The target is a Gammaproteobacteria acetyltransferase of the GNAT family.

Target sequence: MPVIVTAESQIKTEWQQSIIKLYDSSPEFGQGVEAIDKVEQITRQDGLLYLGWFNSKPVAAIMASGLANSRLLHNIVVHPANRGRGIADRLVSEVCRLERERGSTQLVAGCTAIARLLRIDAARQHKAG

Starting minibinder: MKKIKITVKAKSEDEAIRLALKKLPKVLEEHGYDVYDVEEVRLIAKDDEGNYTFEFVLADPDQ

Predicted complex (target, then binder):
């Protein structure tokens, strides 16, 4: 089954515990309960939460602050049980595609892990062209 | 690693990052970089007048 990536402008109530648990698995983020508040902050300002779904469960996420034409990507997480399967790469590749469809031409990495993934996607675009 | 700072005046951090992102492409170009060179973004200062300073950490071309 492929990972399905969706852009979310709000967190549905039935997702909250799953997203909290997902971000709890990230030692860099801190407490996963704070992810709900952070997403509400960024989506009030036109930001998005991108979720990666596997078997109808959220297994990865990344936050996109800023405006549709210029985003800061931050707080990437992949559930530990799903690491090493290319899910982070799939997530960022799909985010780049969806943001391009929205007219975005600038995706800025908030951390080194995201920067690497953005460069990998950029390299694919050059070879595909 | 090279570091570039951008200071903007804003009412909130979220507004500040939006303003900094608007300025970023020109600042990077002036230093010979592009957005793919950005490795990390940090808020390093906020003063009492609403000035936010973001630091953009850039990859070295030879590393």
């Amino acid at each position: 089954m492929p990972v399905i990536v969706t852009a979310e402008s709000q967190i549905k109530t039935e997702w909250q515990q799953s997203i909290i648990k997902l971000y709890d698995s990230s030692p860099e983020f801190g407490q996963g309960v704070e992810a709900i508040d952070k997403v509400e902050q960024i989506t009030r300002q036109d930001g998005l939460l991108y979720l990666g779904w596997f078997n109808s469960k959220p297994v990865a996420a990344i936050m996109a602050s800023g405006l549709a034409n210029s985003r800061l990507l931050h707080n990437i997480v992949v559930h530990p049980a799903n690491r090493g399967r290319g899910i982070a790469d799939r997530l960022v590749s799909e985010v780049c595609r969806l943001e391009r469809e929205r007219g975005s031409t600038q995706l800025v990495a908030g951390c080194t892990a995201i920067a690497r993934l953005l460069r990998i996607d950029a390299a694919r675009q050059h070879k595909a062209g | 690693m090279k570091k570039i700072k951008i200071t903007v005046k804003a009412k909130s951090e979220d507004e500040a990052i939006r303003l900094a992102l608007k300025k970023l492409p020109k600042v990077l170009e002036e230093h010979g970089y592009d957005v793919y060179d950005v490795e990390e973004v940090r808020l390093i200062a906020k003063d009492d007048e609403g000035n936010y300073t973001f630091e953009f950490v850039l990859a070295d071309p030879d590393q």

All structures and changes in binding described here are computer predictions, not laboratory measurements.

## Round 1: R18Q, Y36F, E40T

Problem: Binder R18 hydrogen-bonds to target Q45 and rests on G66 and L67. Binder Y36 meets target R119 and A122, while binder E40 grazes target A109 to C111. What do R18Q, Y36F and E40T do together?

Solution: They are predicted to diminish binding sharply. No reliable complex emerges, so the contacts cannot reveal the cause. The starting design remains the parent sequence, the one on which replacements are made.

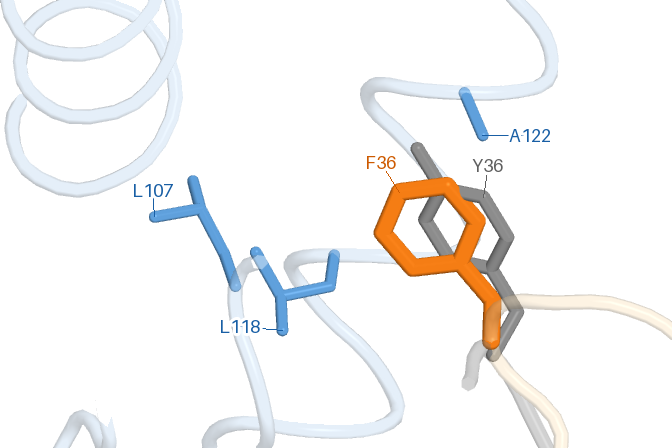
Y36F is overlaid on the parent's pose near target L107, L118 and A122, with the old side chain gray, the new one orange and target residues blue. Here and below, any dashes link polar atoms that lie close in one sampled model; the discussion ignores those that don't recur across predictions.

## Round 2: D14Y, E29K, Y36L

Problem: On the binder's helix, D14 touches target Q45 and E29 has no lasting partner. The binder's loop residue Y36 meets target R119 and A122. How do D14Y, E29K and Y36L fare?

Solution: The variant is a far poorer predicted binder and is dropped. Its placement on the target is uncertain, and no single replacement can be blamed.

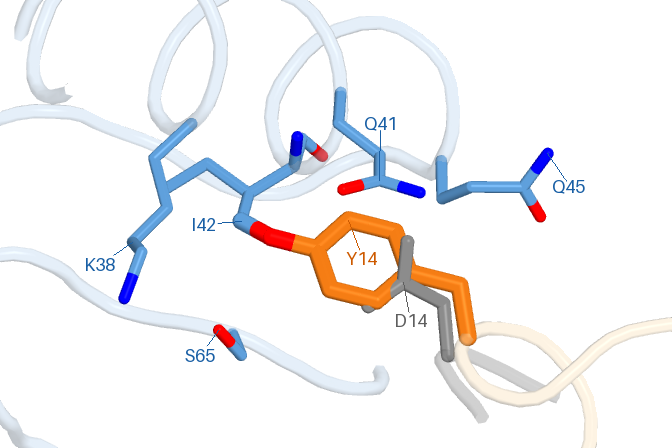
D14Y is shown with target K38, Q41, I42, Q45 and S65.

## Round 3: R18G, P25T, E40K

Problem: Binder R18 contacts target Q45, G66 and L67, binder P25 leans on target Q106, and binder E40 skims target A109 to C111. What follows from R18G, P25T and E40K?

Solution: Predicted binding is about unchanged, and the parent sequence stays. Binder G18 loses the hydrogen bond to target Q45, but T25 gains one to target Q106, and Y36 settles against target R119. These gains may offset the loss, or the arginine may contribute little.

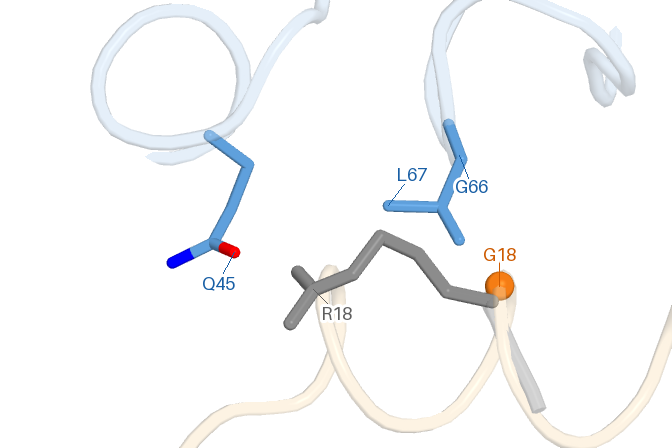
R18G appears beside target Q45, G66 and L67.

## Round 4: L21S, L24S, V35R

Problem: Binder L21, L24 and V35 gather around target V108. L21 also meets target S70, R71 and Q106, and V35 shares the Q106 contact. What is the effect of L21S, L24S and V35R?

Solution: The set is predicted to diminish binding greatly and is discarded. No dependable bound structure is found. Two small polar side chains and a charged one probably dismantle the nonpolar cluster covering target V108, though their separate effects are unknown.

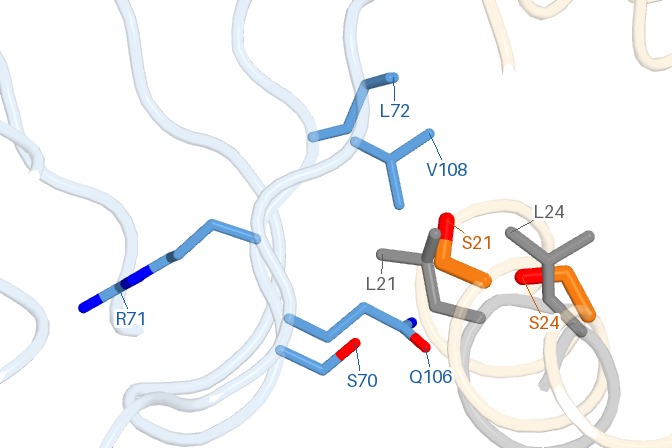
L21S and L24S are overlaid on the parent's pose by target S70, R71, L72, Q106 and V108.

## Round 5: D14T

Problem: D14, early in the binder's helix, lies against target Q45. What does the uncharged replacement D14T do?

Solution: Predicted binding holds level, so D14 stays. Threonine also touches target Q45, while binder R18 loses contact with target G66. The aspartate's charge appears dispensable.

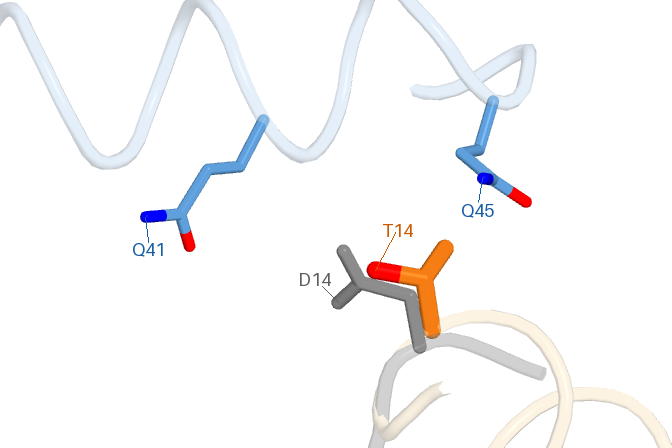
D14T is drawn with target Q41 and Q45.

## Round 6: I17V, R18K, L24I

Problem: Along the binder's helix, I17 touches target L72, R18 meets target Q45, G66 and L67, and L24 touches target V108. How do I17V, R18K and L24I affect the design?

Solution: They give a much poorer predicted binder, with no trustworthy placement, and are not kept. Each replacement preserves its chemical class, so side-chain length and shape may matter at one or more of these positions.

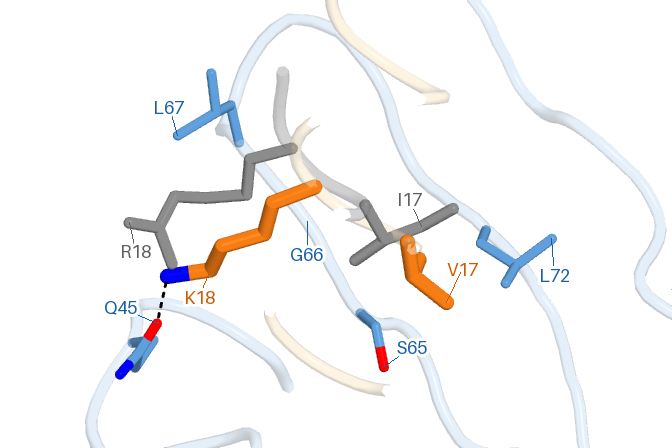
R18K and I17V appear with target Q45, S65, G66, L67 and L72.

## Round 7: P25E, E30K, Y36F

Problem: Binder P25 rests on target Q106, binder E30 has no consistent partner, and binder Y36 contacts target R119 and A122. What comes of P25E, E30K and Y36F?

Solution: Together they are predicted to diminish binding severely, and the parent sequence stands. There is no credible complex to inspect. Y36F also featured in round 1, which raises suspicion, but neither round isolates it.

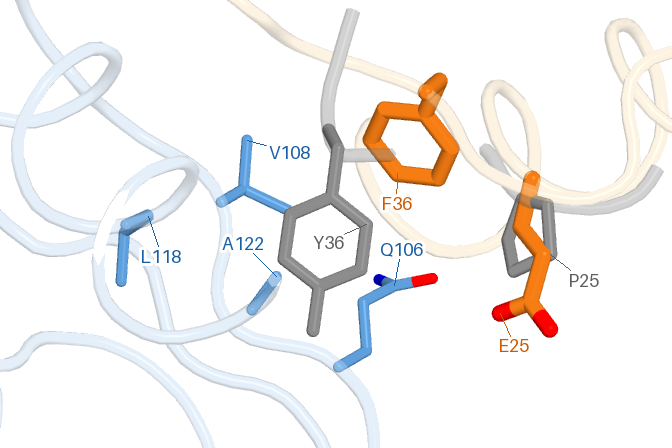
Y36F and P25E are overlaid on the parent's pose near target Q106, V108, L118 and A122.

## Round 8: L24F

Problem: L24 in the binder's helix sits against target V108. What happens with L24F?

Solution: The result is a poorer predicted binder, so leucine stays. Phenylalanine still touches target V108, and the contacts alone do not explain the decline. A bulky, rigid ring may fit this cluster less comfortably.

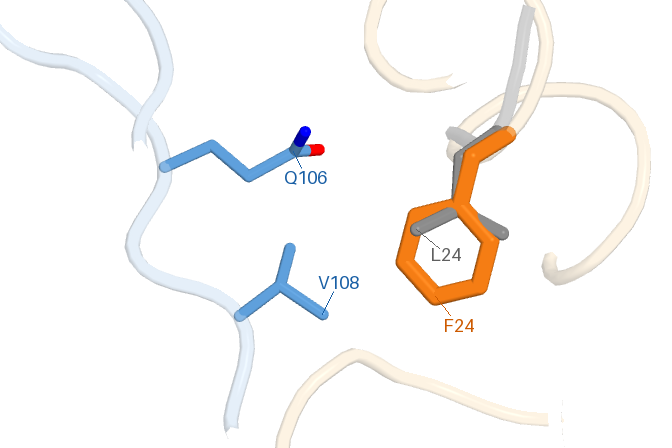
L24F is shown beside target Q106 and V108.

## Round 9: Y36L

Problem: Y36 in the binder's loop makes a backbone hydrogen bond to target R119 and lies against A122. What does Y36L do alone?

Solution: It is predicted to boost binding greatly and enters the parent sequence. Leucine keeps the backbone bond and nestles against target L118 and R119 instead of A122. A compact aliphatic side chain seems to suit this target helix better than a ring. The loss in round 2 therefore probably involved D14Y, E29K or the combination.

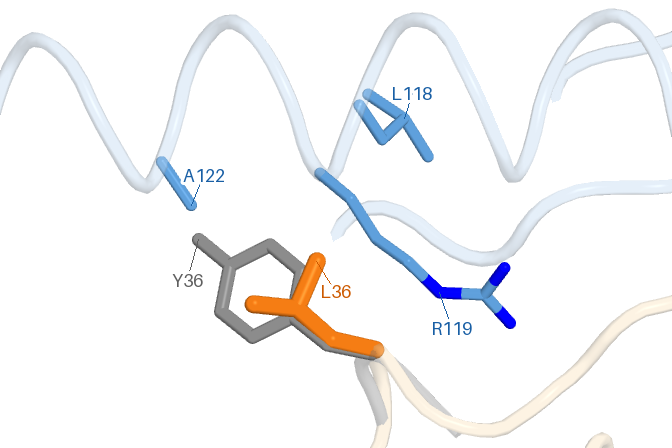
Y36L is drawn with target L118, R119 and A122.

## Round 10: V35I

Problem: V35 in the binder's loop touches target Q106 and V108. How does the slightly larger V35I compare?

Solution: It is an equally good predicted binder, more or less, and is not adopted. Isoleucine meets the same target residues, so its extra carbon appears to be tolerated without adding much.

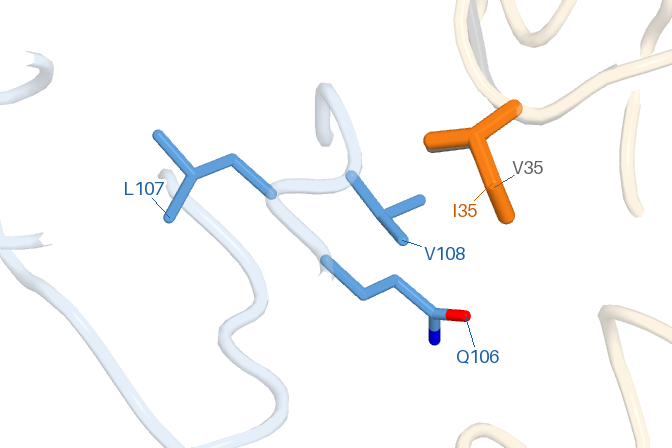
V35I appears beside target Q106, L107 and V108.

## Round 11: D14F, R18K, V35I

Problem: Binder D14 touches target Q45, binder R18 meets target Q45, G66 and L67, and binder V35 rests on target Q106 and V108. What do D14F, R18K and V35I do together?

Solution: They make a better predicted binder, and all three join the parent sequence. F14 reaches target Q41 and I42, K18 keeps the arginine's partners and adds a salt bridge to target D46, and I35 retains the valine's contacts. On the binder's strand, E40 and V41 gain packing against target C111 and G110 respectively, while E39 loses a hydrogen bond to target T112. Since V35I alone was neutral, the gain plausibly comes from position 14, position 18 or both.

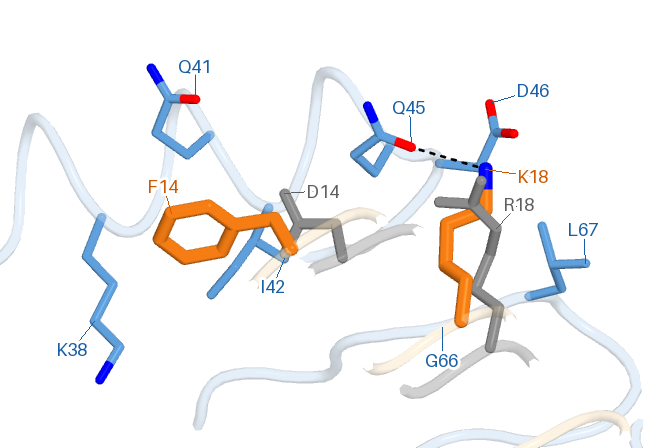
R18K and D14F are shown with target K38, Q41, I42, Q45, D46, G66 and L67.

## Round 12: V38L

Problem: The binder's loop residue V38 also lies against target V108. What is the effect of V38L?

Solution: This replacement is predicted to diminish binding, so valine stays. Leucine still touches target V108, and new backbone hydrogen bonds link binder L21 to target S70 and binder E39 to target C111. However, binder E40 and V41 lose the packing they just gained. The longer side chain may nudge the adjoining strand out of its preferred position.

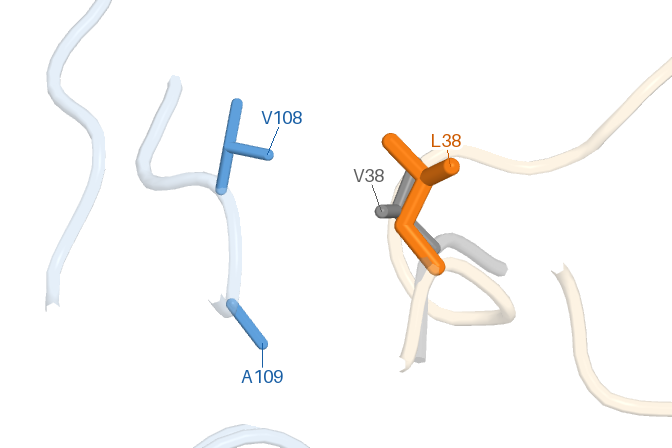
V38L is drawn beside target V108 and A109.

## Round 13: F14E

Problem: Binder F14 rests on Q41 and I42 in a target helix. What happens when F14E trades the ring for an acid?

Solution: F14E is predicted to boost binding and is carried forward. Glutamate keeps both contacts, adds target Q45 and hydrogen-bonds to target S65. Elsewhere in the binder, I17 now touches target S65, K18 bonds to the backbone of target Q45, and E39 regains its bond to target T112. Glutamate probably combines enough length for packing with a polar tip that reaches farther than aspartate or threonine can.

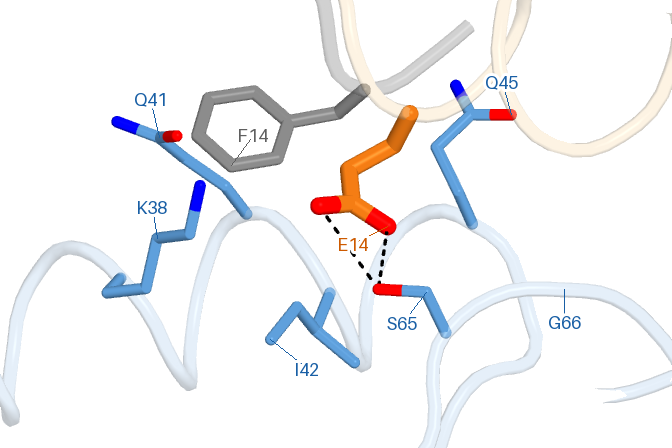
F14E appears with target K38, Q41, I42, Q45, S65 and G66.

## Round 14: S12R

Problem: S12, in the loop before the binder's helix, only brushes target Q45. What does S12R do?

Solution: Predicted binding hardly moves, and serine stays. Arginine makes the same glancing contact, suggesting that this position is too peripheral for added length or charge to count.

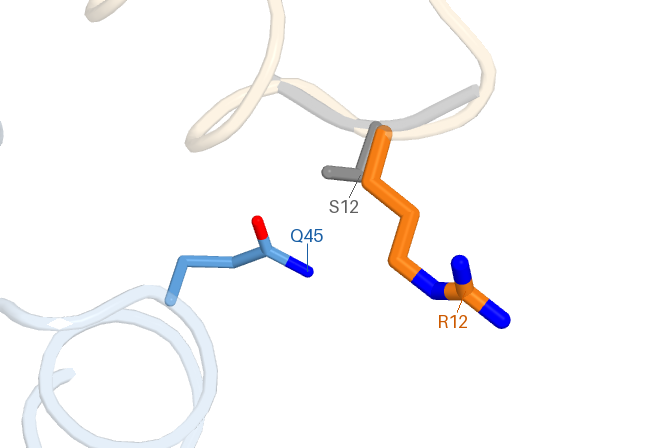
S12R is shown near target Q45.

## Round 15: E39I

Problem: E39 on the binder's strand pairs backbone to backbone with target T112, makes another hydrogen bond to it, and forms a salt bridge with target R119. How does E39I fare?

Solution: The variant is a comparable predicted binder, and the parent sequence is retained. Isoleucine preserves the backbone pairing and lies against target T112 and A115, while binder D37 takes up a salt bridge with target R119. These contacts may compensate for the lost polar ones.

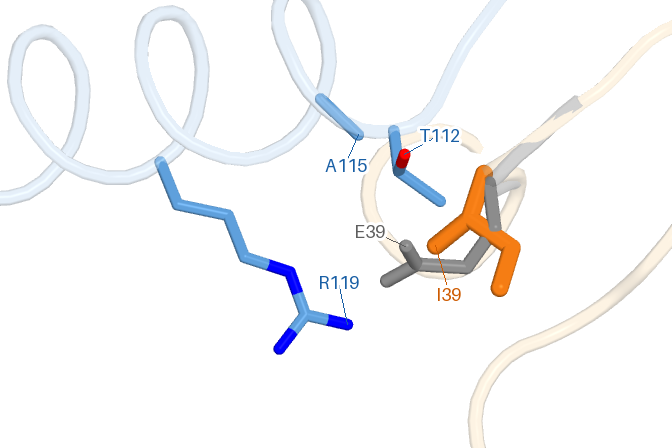
E39I is drawn with target T112, A115 and R119.

## Round 16: E15K, K18R, I35V

Problem: Binder E15 grazes target Q45, binder K18 engages target Q45, D46, G66 and L67, and binder I35 touches target Q106 and V108. What follows from E15K, K18R and I35V?

Solution: A far poorer predicted binder results, with no convincing bound arrangement, and it is set aside. Two replacements restore residues that earlier parents tolerated, which casts suspicion on the charge reversal E15K. Still, arginine may behave differently in this background, so the cause is unresolved.

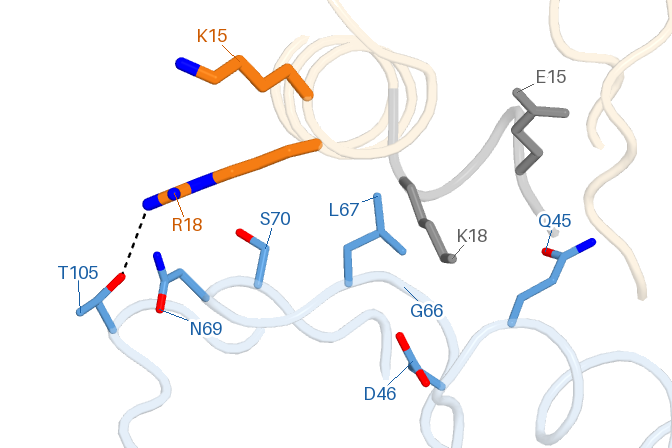
K18R and E15K appear with target Q45, D46, G66, L67, N69, S70 and T105.

## Round 17: K18Q

Problem: Binder K18 hydrogen-bonds to target Q45, forms a salt bridge with D46 and lies across G66 and L67. What does K18Q do?

Solution: Predicted binding is much the same, so lysine stays. Glutamine lacks the salt bridge but still bonds to the backbone of target Q45 and covers G66 and L67. The positive charge therefore seems optional.

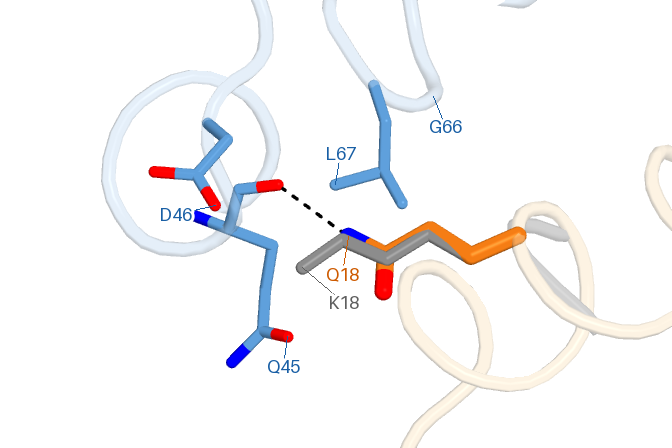
K18Q is shown with target Q45, D46, G66 and L67.

## Round 18: I17L

Problem: I17 in the binder's helix sits against target S65 and L72. What happens when I17L moves the side chain's branch point?

Solution: The replacement is predicted to diminish binding, and isoleucine stays. Leucine keeps target L72 but loses S65. Binder E14 and E39 also lose hydrogen bonds to target S65 and T112 respectively, and binder L21 parts from target L72. Isoleucine's shape probably helps seat the helix and support the surrounding contacts.

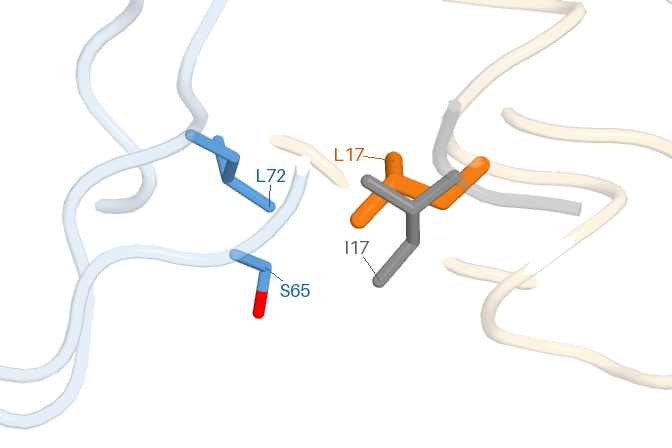
I17L is drawn beside target S65 and L72.

## The resulting design

The best design carries D14E, R18K, V35I and Y36L, and is a far better predicted binder than the start.

Final sequence: MKKIKITVKAKSEEEAIKLALKKLPKVLEEHGYDILDVEEVRLIAKDDEGNYTFEFVLADPDQ

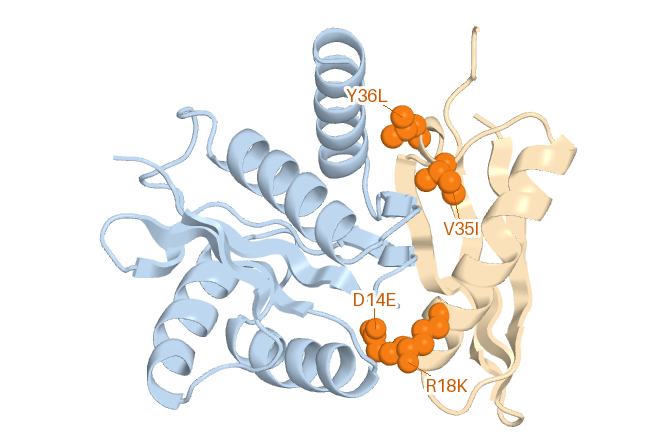
The whole final complex has the target in pale blue and the binder in pale orange, with side chains that differ from the start as orange spheres.

## What this target wants

The predictions favor a closely fitted aliphatic center, with binder I17 and L21 against target L72, and binder L21, L24, I35 and V38 around target V108. Position 35 accepts valine or isoleucine. The clearest single gain comes from leucine at binder position 36, beside target L118.

At the polar edge, they favor glutamate at binder position 14, reaching target S65, and lysine or glutamine at 18, bonding to target Q45. Binder positions 39 and 41 pair through their backbones with target T112 and G110, and 39 accepts either glutamate or isoleucine.

The predictions argue against putting several polar residues into the nonpolar center, or reshaping it with I17L, L24F or V38L. In that region, shape appears to matter as well as hydrophobicity.